# Nanobody variants against a YCII-related domain-containing protein

The target is the YCII-related domain-containing protein from an Actinomycetes bacterium.

Target sequence: MVVTVVLGTYTAPEADVVAGLPAHLVFLEELLADGRLLTGGRNVPGDGSVLVLHGVEPNDALAVLAPDPYVTSGVVRYEVAGAFLPGMLAPGLAEVLGDAS

Starting nanobody (the binder): QVQLVESGGGLVQPGGSLRLSCAASGSNVGDNTMGWYRQAPGKQRELVAHIFSTGSIRYADSVKGRFTISRDNAKNTVYLQMNSLKPEDTAVYYCNEKRFVRGGPDGGIIRMYSSWGQGTQVTVSS

A model of the two together, with the target as the first chain:
Amino acid sequence: MVVTVVLGTYTAPEADVVAGLPAHLVFLEELLADGRLLTGGRNVPGDGSVLVLHGVEPNDALAVLAPDPYVTSGVVRYEVAGAFLPGMLAPGLAEVLGDAS
Amino acid sequence: QVQLVESGGGLVQPGGSLRLSCAASGSNVGDNTMGWYRQAPGKQRELVAHIFSTGSIRYADSVKGRFTISRDNAKNTVYLQMNSLKPEDTAVYYCNEKRFVRGGPDGGIIRMYSSWGQGTQVTVSS
């Protein structure tokens, strides 16, 4: 299954990011539940985020993320950074990537 | 402690219908992501349907238009109505609850926990 890396850039003030976070997390929980989201978080500078998608082709990634309340309210802009087929796995990741269904 | 108890499985002919129930205790089905999964012999467990706390629903492509997930919050029960059953629907069906716990300095860390029922057998055979 493909892994697609998506970068988010906040396009609104921090107050709006904080205010929108609960609804954004509900959206992410839905993706976590069905295995389309593997992991994510705030980027190191704190001005955006990183999402790691599984089983979502790079050309479909933005469509999958379009319903995100952060996107619909203008808080974040997403762009695909790249995609790969997992070939090198640390211990334990084979189960996660093979058992994502 | 969360407990999920499935019922309603059985033997049915192709084209038939069954309604599965999942009675939950120790949690509220309306507050969590509830789902049905199935596992046929020799195959991986696969998602059949989710109903999210928001009321949004997602189905596996193989069951769209034939299966319907629903919940009754007053009875703390989730249902799977299975119509137009096919032999390939033969599997053990499991109820699943996913709970999310938010934490970390800004509430941005999400941990997901699953609870599973013991399963109910559905056999579609002529």

Structures and outcomes here are computed, not measured: they are what a structure prediction model expects, and real binding may differ.

## R102→Y

What happens to binding in the R102→Y variant of the starting nanobody? R102 sits in the binder's CDR3. Its side chain hydrogen-bonds to the backbone of target P22, packs against target L25 and forms a salt bridge with target E29.

Result: It likely stays put, so the start remains the running best. Y102 still packs on L25, and it touches and hydrogen-bonds to E29, but the P22 bond is gone. Tyrosine's polar, aromatic side chain may replace much of what arginine offered.

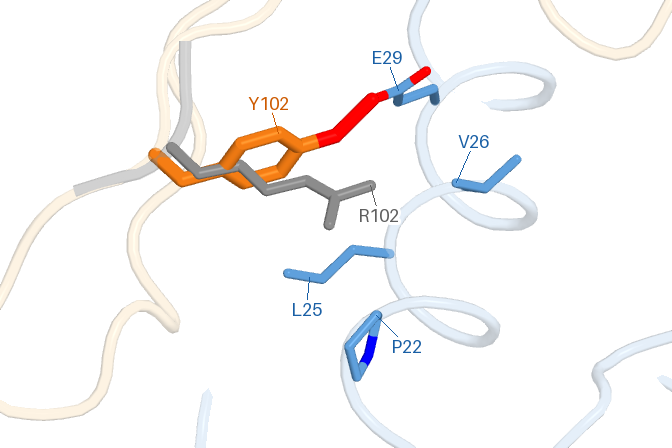
Close-up of R102→Y, with the old side chain in gray, the new one in orange and target residues P22, L25, V26 and E29 in blue. Each close-up shows one of several predicted models, with close polar atoms joined by dashes; some don't hold up in repeat predictions, and the text doesn't count them.

## R102→I

Consider R102→I, at the same CDR3 position of the starting nanobody. The arginine again begins with its P22 hydrogen bond, its L25 packing and its E29 salt bridge. Does the mutation raise, lower, or preserve binding to the target?

Result: It is predicted to lower it, and the start stays the running best. I102 only grazes target L25, and binder I110 loses its packing on E29. Isoleucine can neither hydrogen-bond through its side chain nor pair with a negative charge, which probably explains the loss.

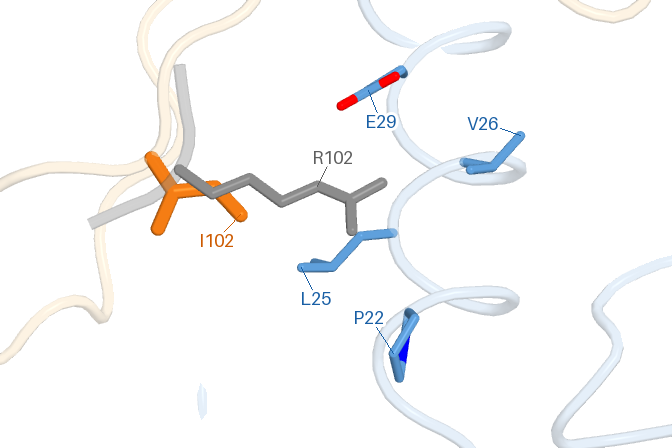
Close-up of R102→I with target residues P22, L25, V26 and E29.

## D106→A

Does the D106→A variant enhance binding of the binder to the target? D106 is a CDR3 residue of the starting nanobody, with only slight contact to target L21 and R42.

Result: No, binding is predicted to be unaltered, and the start is still the running best. A106 keeps a light touch on L21 and leaves R42. With so little contact at stake, a small effect is unsurprising.

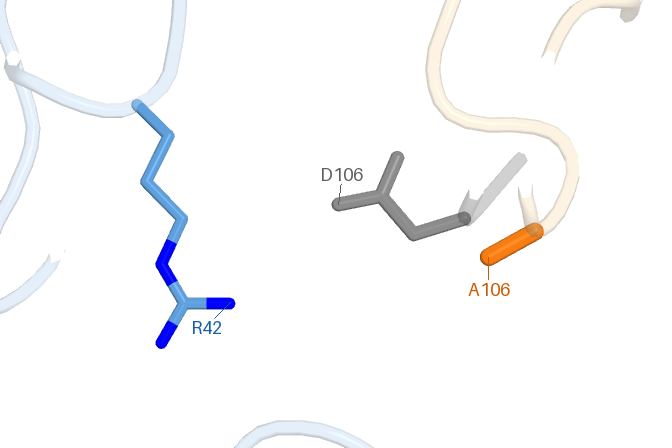
Close-up of D106→A with target residue R42.

## F52→Y

We would like to know, if possible, whether the F52→Y variant should be considered a downgrade from the running best, which is still the start. F52 lies in the binder's CDR2 and packs on target E30.

Result: No, an upgrade by prediction, and Y52 is carried forward. Y52 keeps E30 and adds both packing and a hydrogen bond to target D34. Nearby, binder T33 now packs on A33 and binder H50 hydrogen-bonds to D34. The added hydroxyl likely helps by giving an aromatic ring a polar partner in D34.

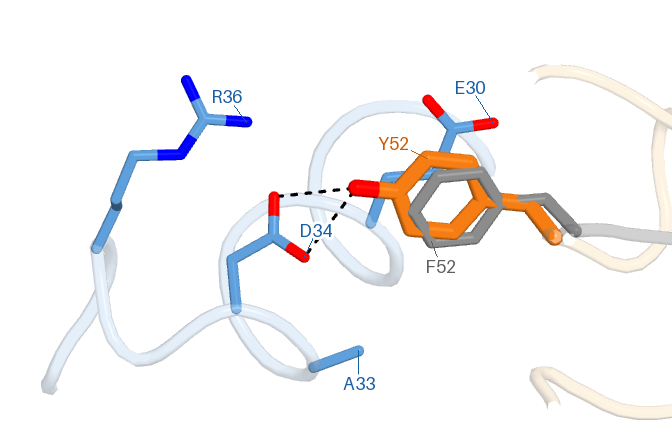
Close-up of F52→Y with target residues E30, A33, D34 and R36.

## H50→M

What happens to binding when H50→M is added to the running best, which now carries Y52? H50 is in CDR2, packing on target A33 and D34 and hydrogen-bonding to D34.

Result: It is predicted to go up, and M50 joins the running best. M50 keeps the packing on A33 and D34 but gives up the hydrogen bond. Binder Y52 gains packing on A33 and R58 on D34, while T33 lets go of A33. A long, nonpolar side chain probably suits the contact with A33 better than histidine does.

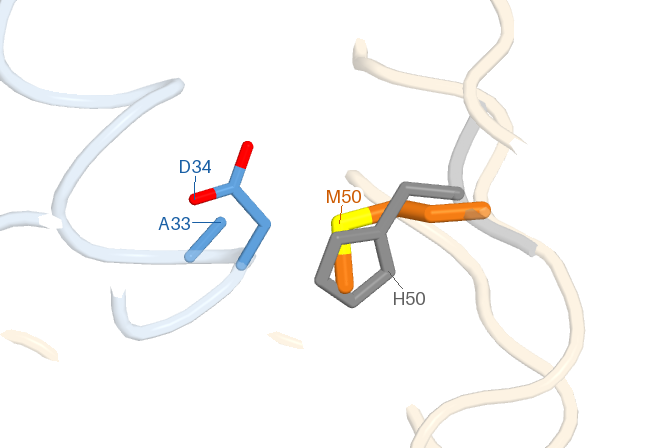
Close-up of H50→M with target residues A33 and D34.

## S56→R

Consider S56→R, made on the running best with M50 and Y52. S56 is a CDR2 residue that makes slight contact with target E30. Does the mutation raise, lower, or preserve binding to the target?

Result: It is expected to preserve it, so the running best does not change. R56 forms a salt bridge with E30, as opposite charges allow. The modelled contacts do not explain why this brings no predicted gain.

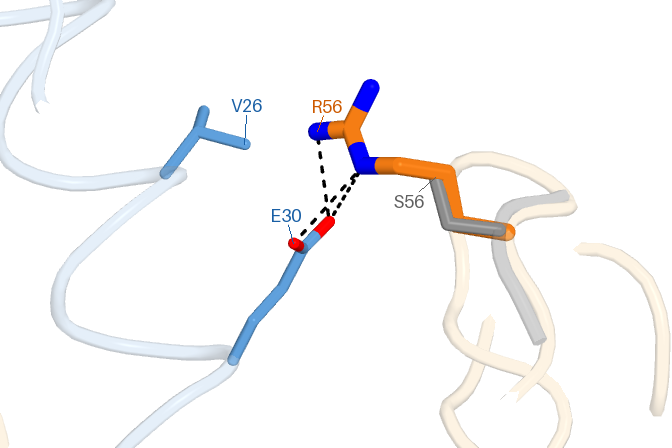
Close-up of S56→R with target residues V26 and E30.

## T54→V

Does the T54→V variant enhance binding of the binder to the target? In the running best, T54 in CDR2 hydrogen-bonds to target E30.

Result: No, it is predicted to reduce binding, and T54 stays. V54 makes only light contact with target V26 and E30, and binder Y52 loses its packing on A33. Valine is close to threonine in size but has no hydroxyl, so the missing hydrogen bond is the likely cause.

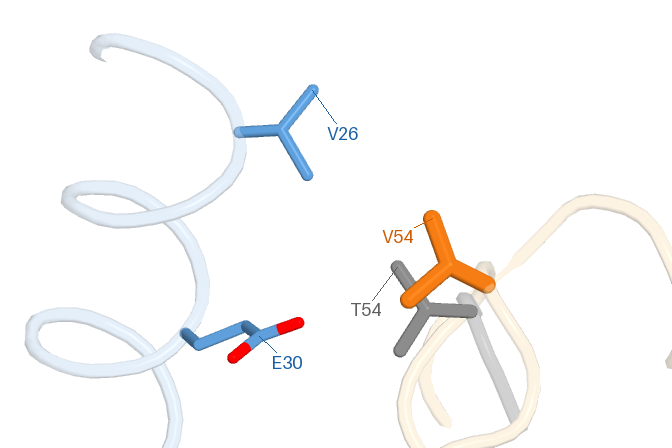
Close-up of T54→V with target residues V26 and E30.

## Y52→R

We would like to know, if possible, whether the Y52→R variant should be considered a downgrade from the running best. Y52, in CDR2, packs on target E30, A33 and D34 and hydrogen-bonds to D34.

Result: Yes, a large downgrade by prediction, and Y52 is kept. R52 packs on E30 and forms a salt bridge with it, but contact with A33 and D34 disappears, as does binder T54's hydrogen bond to E30. One new charge pair probably cannot replace an aromatic side chain that also reaches D34.

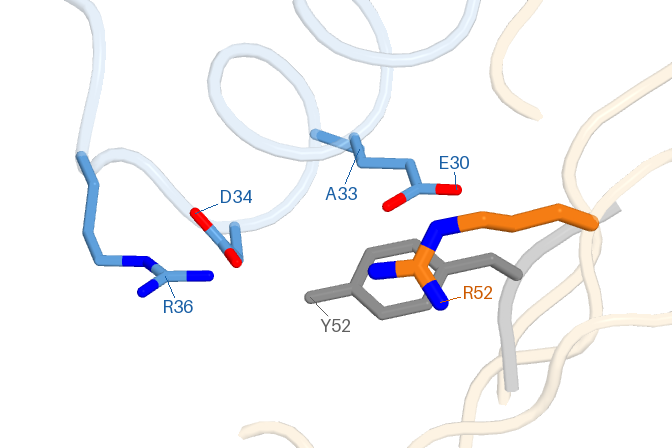
Close-up of Y52→R with target residues E30, A33, D34 and R36.

## I110→V

What happens to binding in the I110→V variant of the running best? I110 is in CDR3 and packs on target L25, E29 and L32.

Result: It likely goes up, and V110 is carried forward alongside M50 and Y52. V110 keeps L25 and E29 but leaves L32, while binder R102 regains its hydrogen bond to the backbone of P22. The smaller side chain may let its neighbors settle better, though the contacts only hint at this.

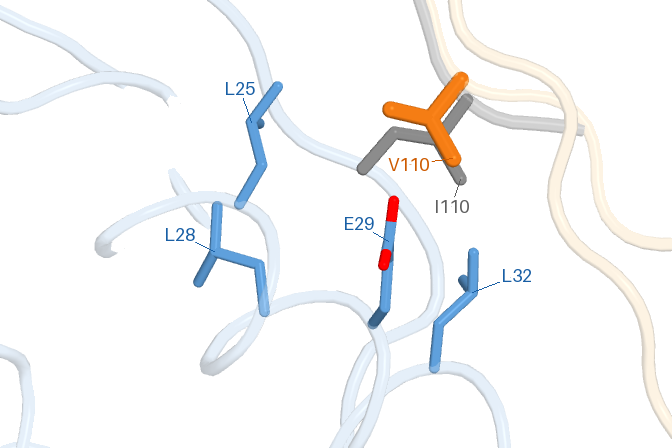
Close-up of I110→V with target residues L25, L28, E29 and L32.

## Y52→F

Consider Y52→F on the running best, now with M50, Y52 and V110. Y52 packs on target E30 and D34 and hydrogen-bonds to D34. Does removing its hydroxyl raise, lower, or preserve binding to the target?

Result: It is predicted to lower it by a large margin, and the running best stands. F52 packs only on E30, and binder V110 loses its packing on L25. The ring remains, so the lost polar group is the likely cause, in line with the gain predicted for F52→Y.

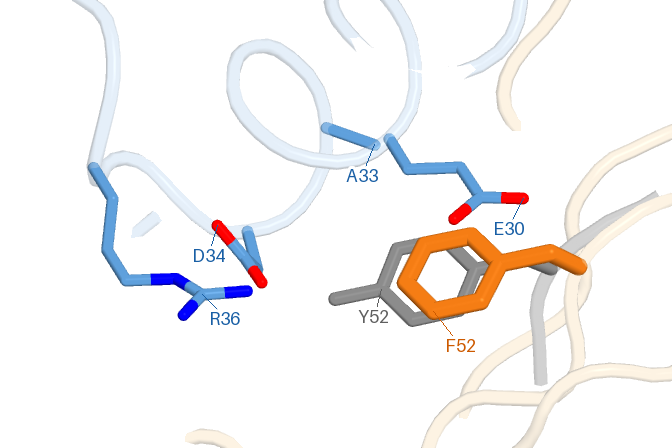
Close-up of Y52→F with target residues E30, A33, D34 and R36.

## F100→K

Does the F100→K variant enhance binding of the binder to the target? F100 is a CDR3 residue of the running best, packing on target E29, L32 and A33.

Result: No, it is predicted to reduce binding, and F100 is retained. K100 packs on E29 and forms a salt bridge with it, but leaves L32 and A33. Binder L47 also loses D34, and R102 loses P22 and L25. A charged side chain is probably a poor partner for the nonpolar L32 and A33.

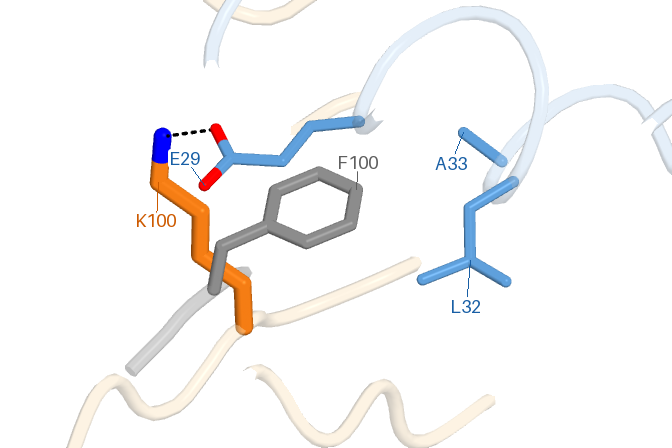
Close-up of F100→K with target residues E29, L32 and A33.

## M50→V

We would like to know, if possible, whether the M50→V variant should be considered a downgrade from the running best. M50 in CDR2 packs on target A33 and D34.

Result: Yes, a downgrade by prediction, so M50 remains. V50 has no steady contact with the target, and binder Y52 and R58 both lose packing on D34. Valine is nonpolar too, so its shorter reach is the likely problem.

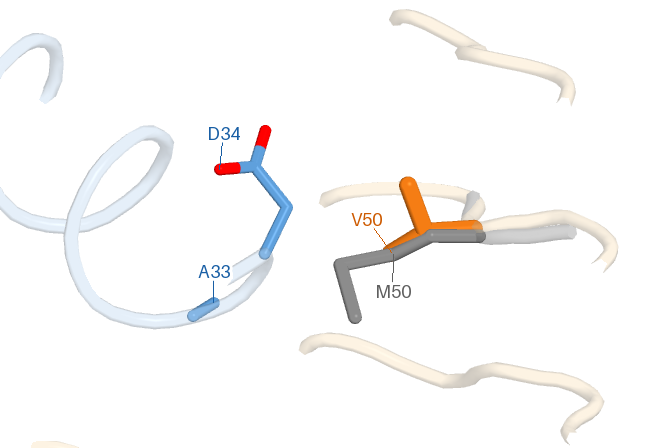
Close-up of M50→V with target residues A33 and D34.

## R102→Y, on the newer background

What happens to binding when R102→Y is made again, now on the running best with M50, Y52 and V110? R102 hydrogen-bonds to the backbone of target P22, packs on L25 and forms a salt bridge with E29.

Result: It is predicted to go down sharply, and R102 stays. Y102 makes the same contacts as before, packing on L25 and E29 and hydrogen-bonding to E29, while binder V110 loses E29. Losing the charge pair and the P22 bond may matter more here, but the contacts do not settle why the same mutation was nearly neutral in the start.

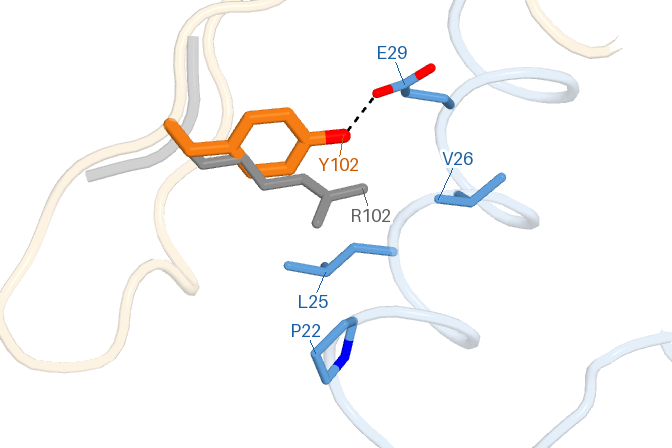
Close-up of R102→Y on the newer background with target residues P22, L25, V26 and E29.

## F100→L

Consider F100→L on the running best. F100, in CDR3, packs on target E29, L32 and A33. Does the mutation raise, lower, or preserve binding to the target?

Result: It is predicted to lower it greatly, and F100 is kept. L100 packs only on E29. Binder L47 loses D34, and R102 loses P22 and L25. Leucine is nonpolar but smaller and not aromatic, so it likely fills this site less well.

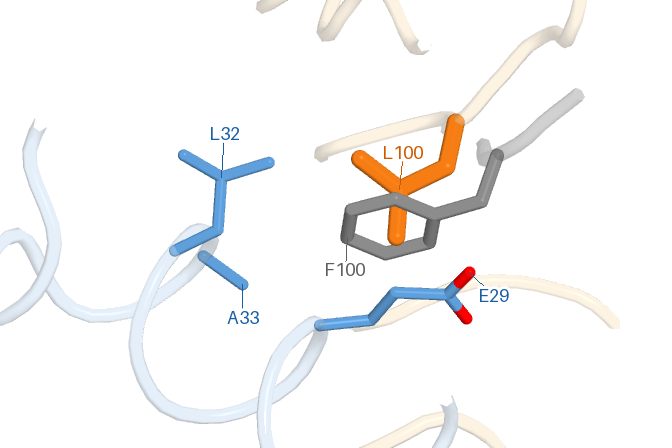
Close-up of F100→L with target residues E29, L32 and A33.

## Y52→N

Does the Y52→N variant enhance binding of the binder to the target? Y52 of the running best packs on target E30 and D34 and hydrogen-bonds to D34.

Result: No, it is predicted to reduce binding, and Y52 remains. N52 hydrogen-bonds to E30 but loses D34. Elsewhere on the binder, L47 leaves D34, T54 loses its E30 hydrogen bond and R58 leaves R36. A small polar group without the ring is probably not enough.

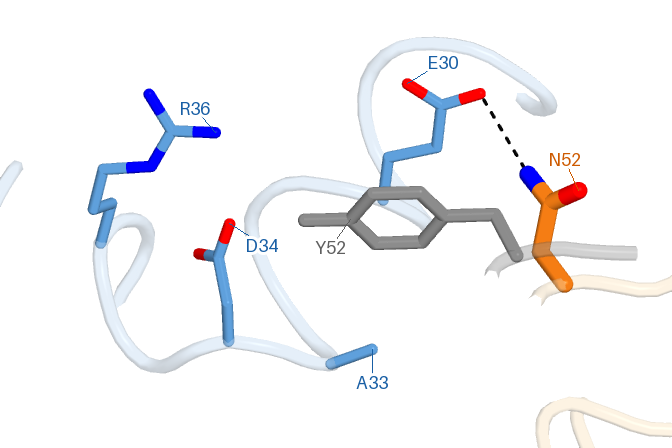
Close-up of Y52→N with target residues E30, A33, D34 and R36.

## Y52→G

We would like to know, if possible, whether the Y52→G variant should be considered a downgrade from the running best. The starting point is the same tyrosine, with its packing on target E30 and D34 and its hydrogen bond to D34.

Result: Yes, a large downgrade by prediction, and the running best is unchanged. G52 makes no lasting contact. Binder S56 gains a hydrogen bond to E30, but L47 loses D34. Glycine has no side chain to offer, which likely accounts for the drop.

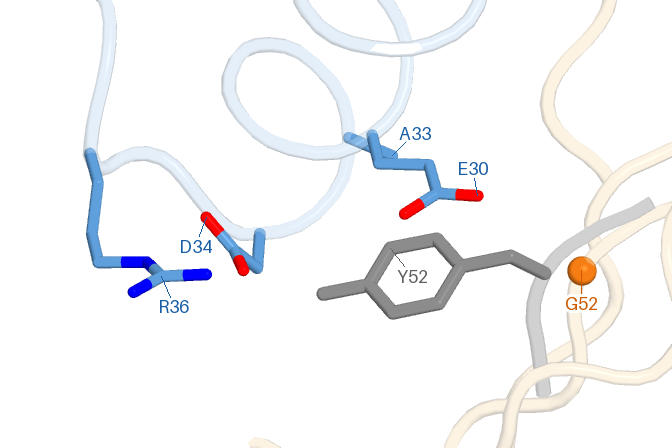
Close-up of Y52→G with target residues E30, A33, D34 and R36.

## M50→Q

What happens to binding in the M50→Q variant? M50 of the running best packs on target A33 and D34.

Result: It likely goes down, so M50 holds its place. Q50 hydrogen-bonds to D34 but no longer packs on A33, and binder L47 and R58 lose D34 and R36 respectively. Glutamine is similar in length but polar, so the loss of nonpolar contact probably outweighs the new bond.

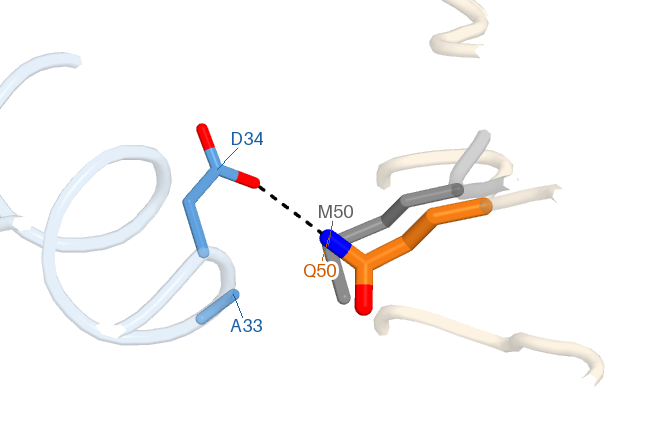
Close-up of M50→Q with target residues A33 and D34.

## F100→R

Consider F100→R on the running best, where F100 packs on target E29, L32 and A33. Does the mutation raise, lower, or preserve binding to the target?

Result: It is predicted to lower it, and F100 stays. R100 packs on E29 and forms a salt bridge with it, and binder M112 gains E29. Contact with L32 and A33 is lost, however, along with R102's bond to P22, L47's packing on D34 and V110's on L25. As with lysine, the charge pair likely fails to repay the lost nonpolar contact.

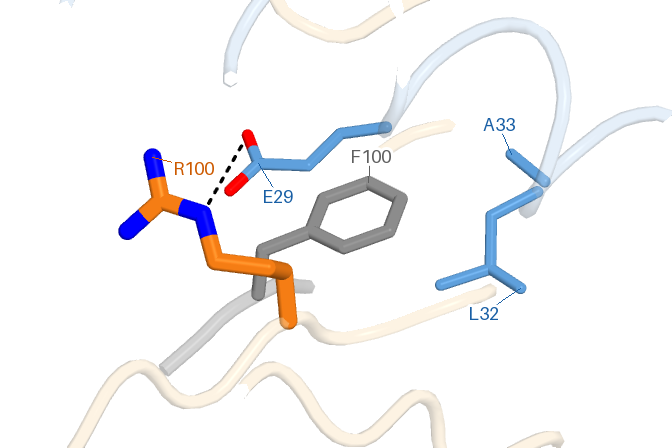
Close-up of F100→R with target residues E29, L32 and A33.

## The overall best design

The best design is the start with F52→Y, H50→M and I110→V. It is predicted to be far better than the start, with a confidently modelled interface.

Final nanobody: QVQLVESGGGLVQPGGSLRLSCAASGSNVGDNTMGWYRQAPGKQRELVAMIYSTGSIRYADSVKGRFTISRDNAKNTVYLQMNSLKPEDTAVYYCNEKRFVRGGPDGGIVRMYSSWGQGTQVTVSS

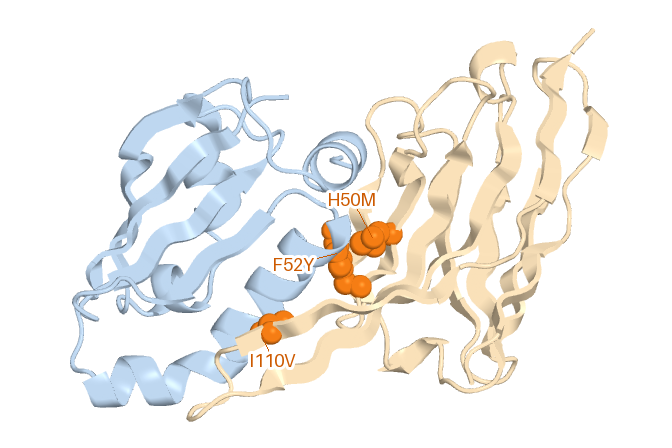
The whole final complex, with the target in pale blue, the binder in pale orange and the side chains that differ from the start as orange spheres.

## What this target wants from a binder

The predictions favor a binder that pairs nonpolar contact with well-placed polar groups. At position 52 they favor tyrosine: its ring and hydroxyl together serve target E30 and D34, and every replacement tried is predicted to cost binding. Position 50 wants a long, nonpolar side chain against A33 and D34; valine seems too short and glutamine too polar.

Position 100 wants phenylalanine against E29, L32 and A33. Lysine and arginine reach E29 but give up the other two, and leucine fares worse still. Position 102 favors arginine, which meets P22, L25 and E29. Isoleucine is a poor substitute, while tyrosine's effect depends on the background.

At position 54, a hydroxyl facing E30 is favored over valine. Valine beats isoleucine at 110, for reasons less clear. Positions 56 and 106 tolerated the single change tried at each. Above all, avoid trading broad contact for one new salt bridge or hydrogen bond: at positions 50, 52 and 100, such trades are predicted to lose.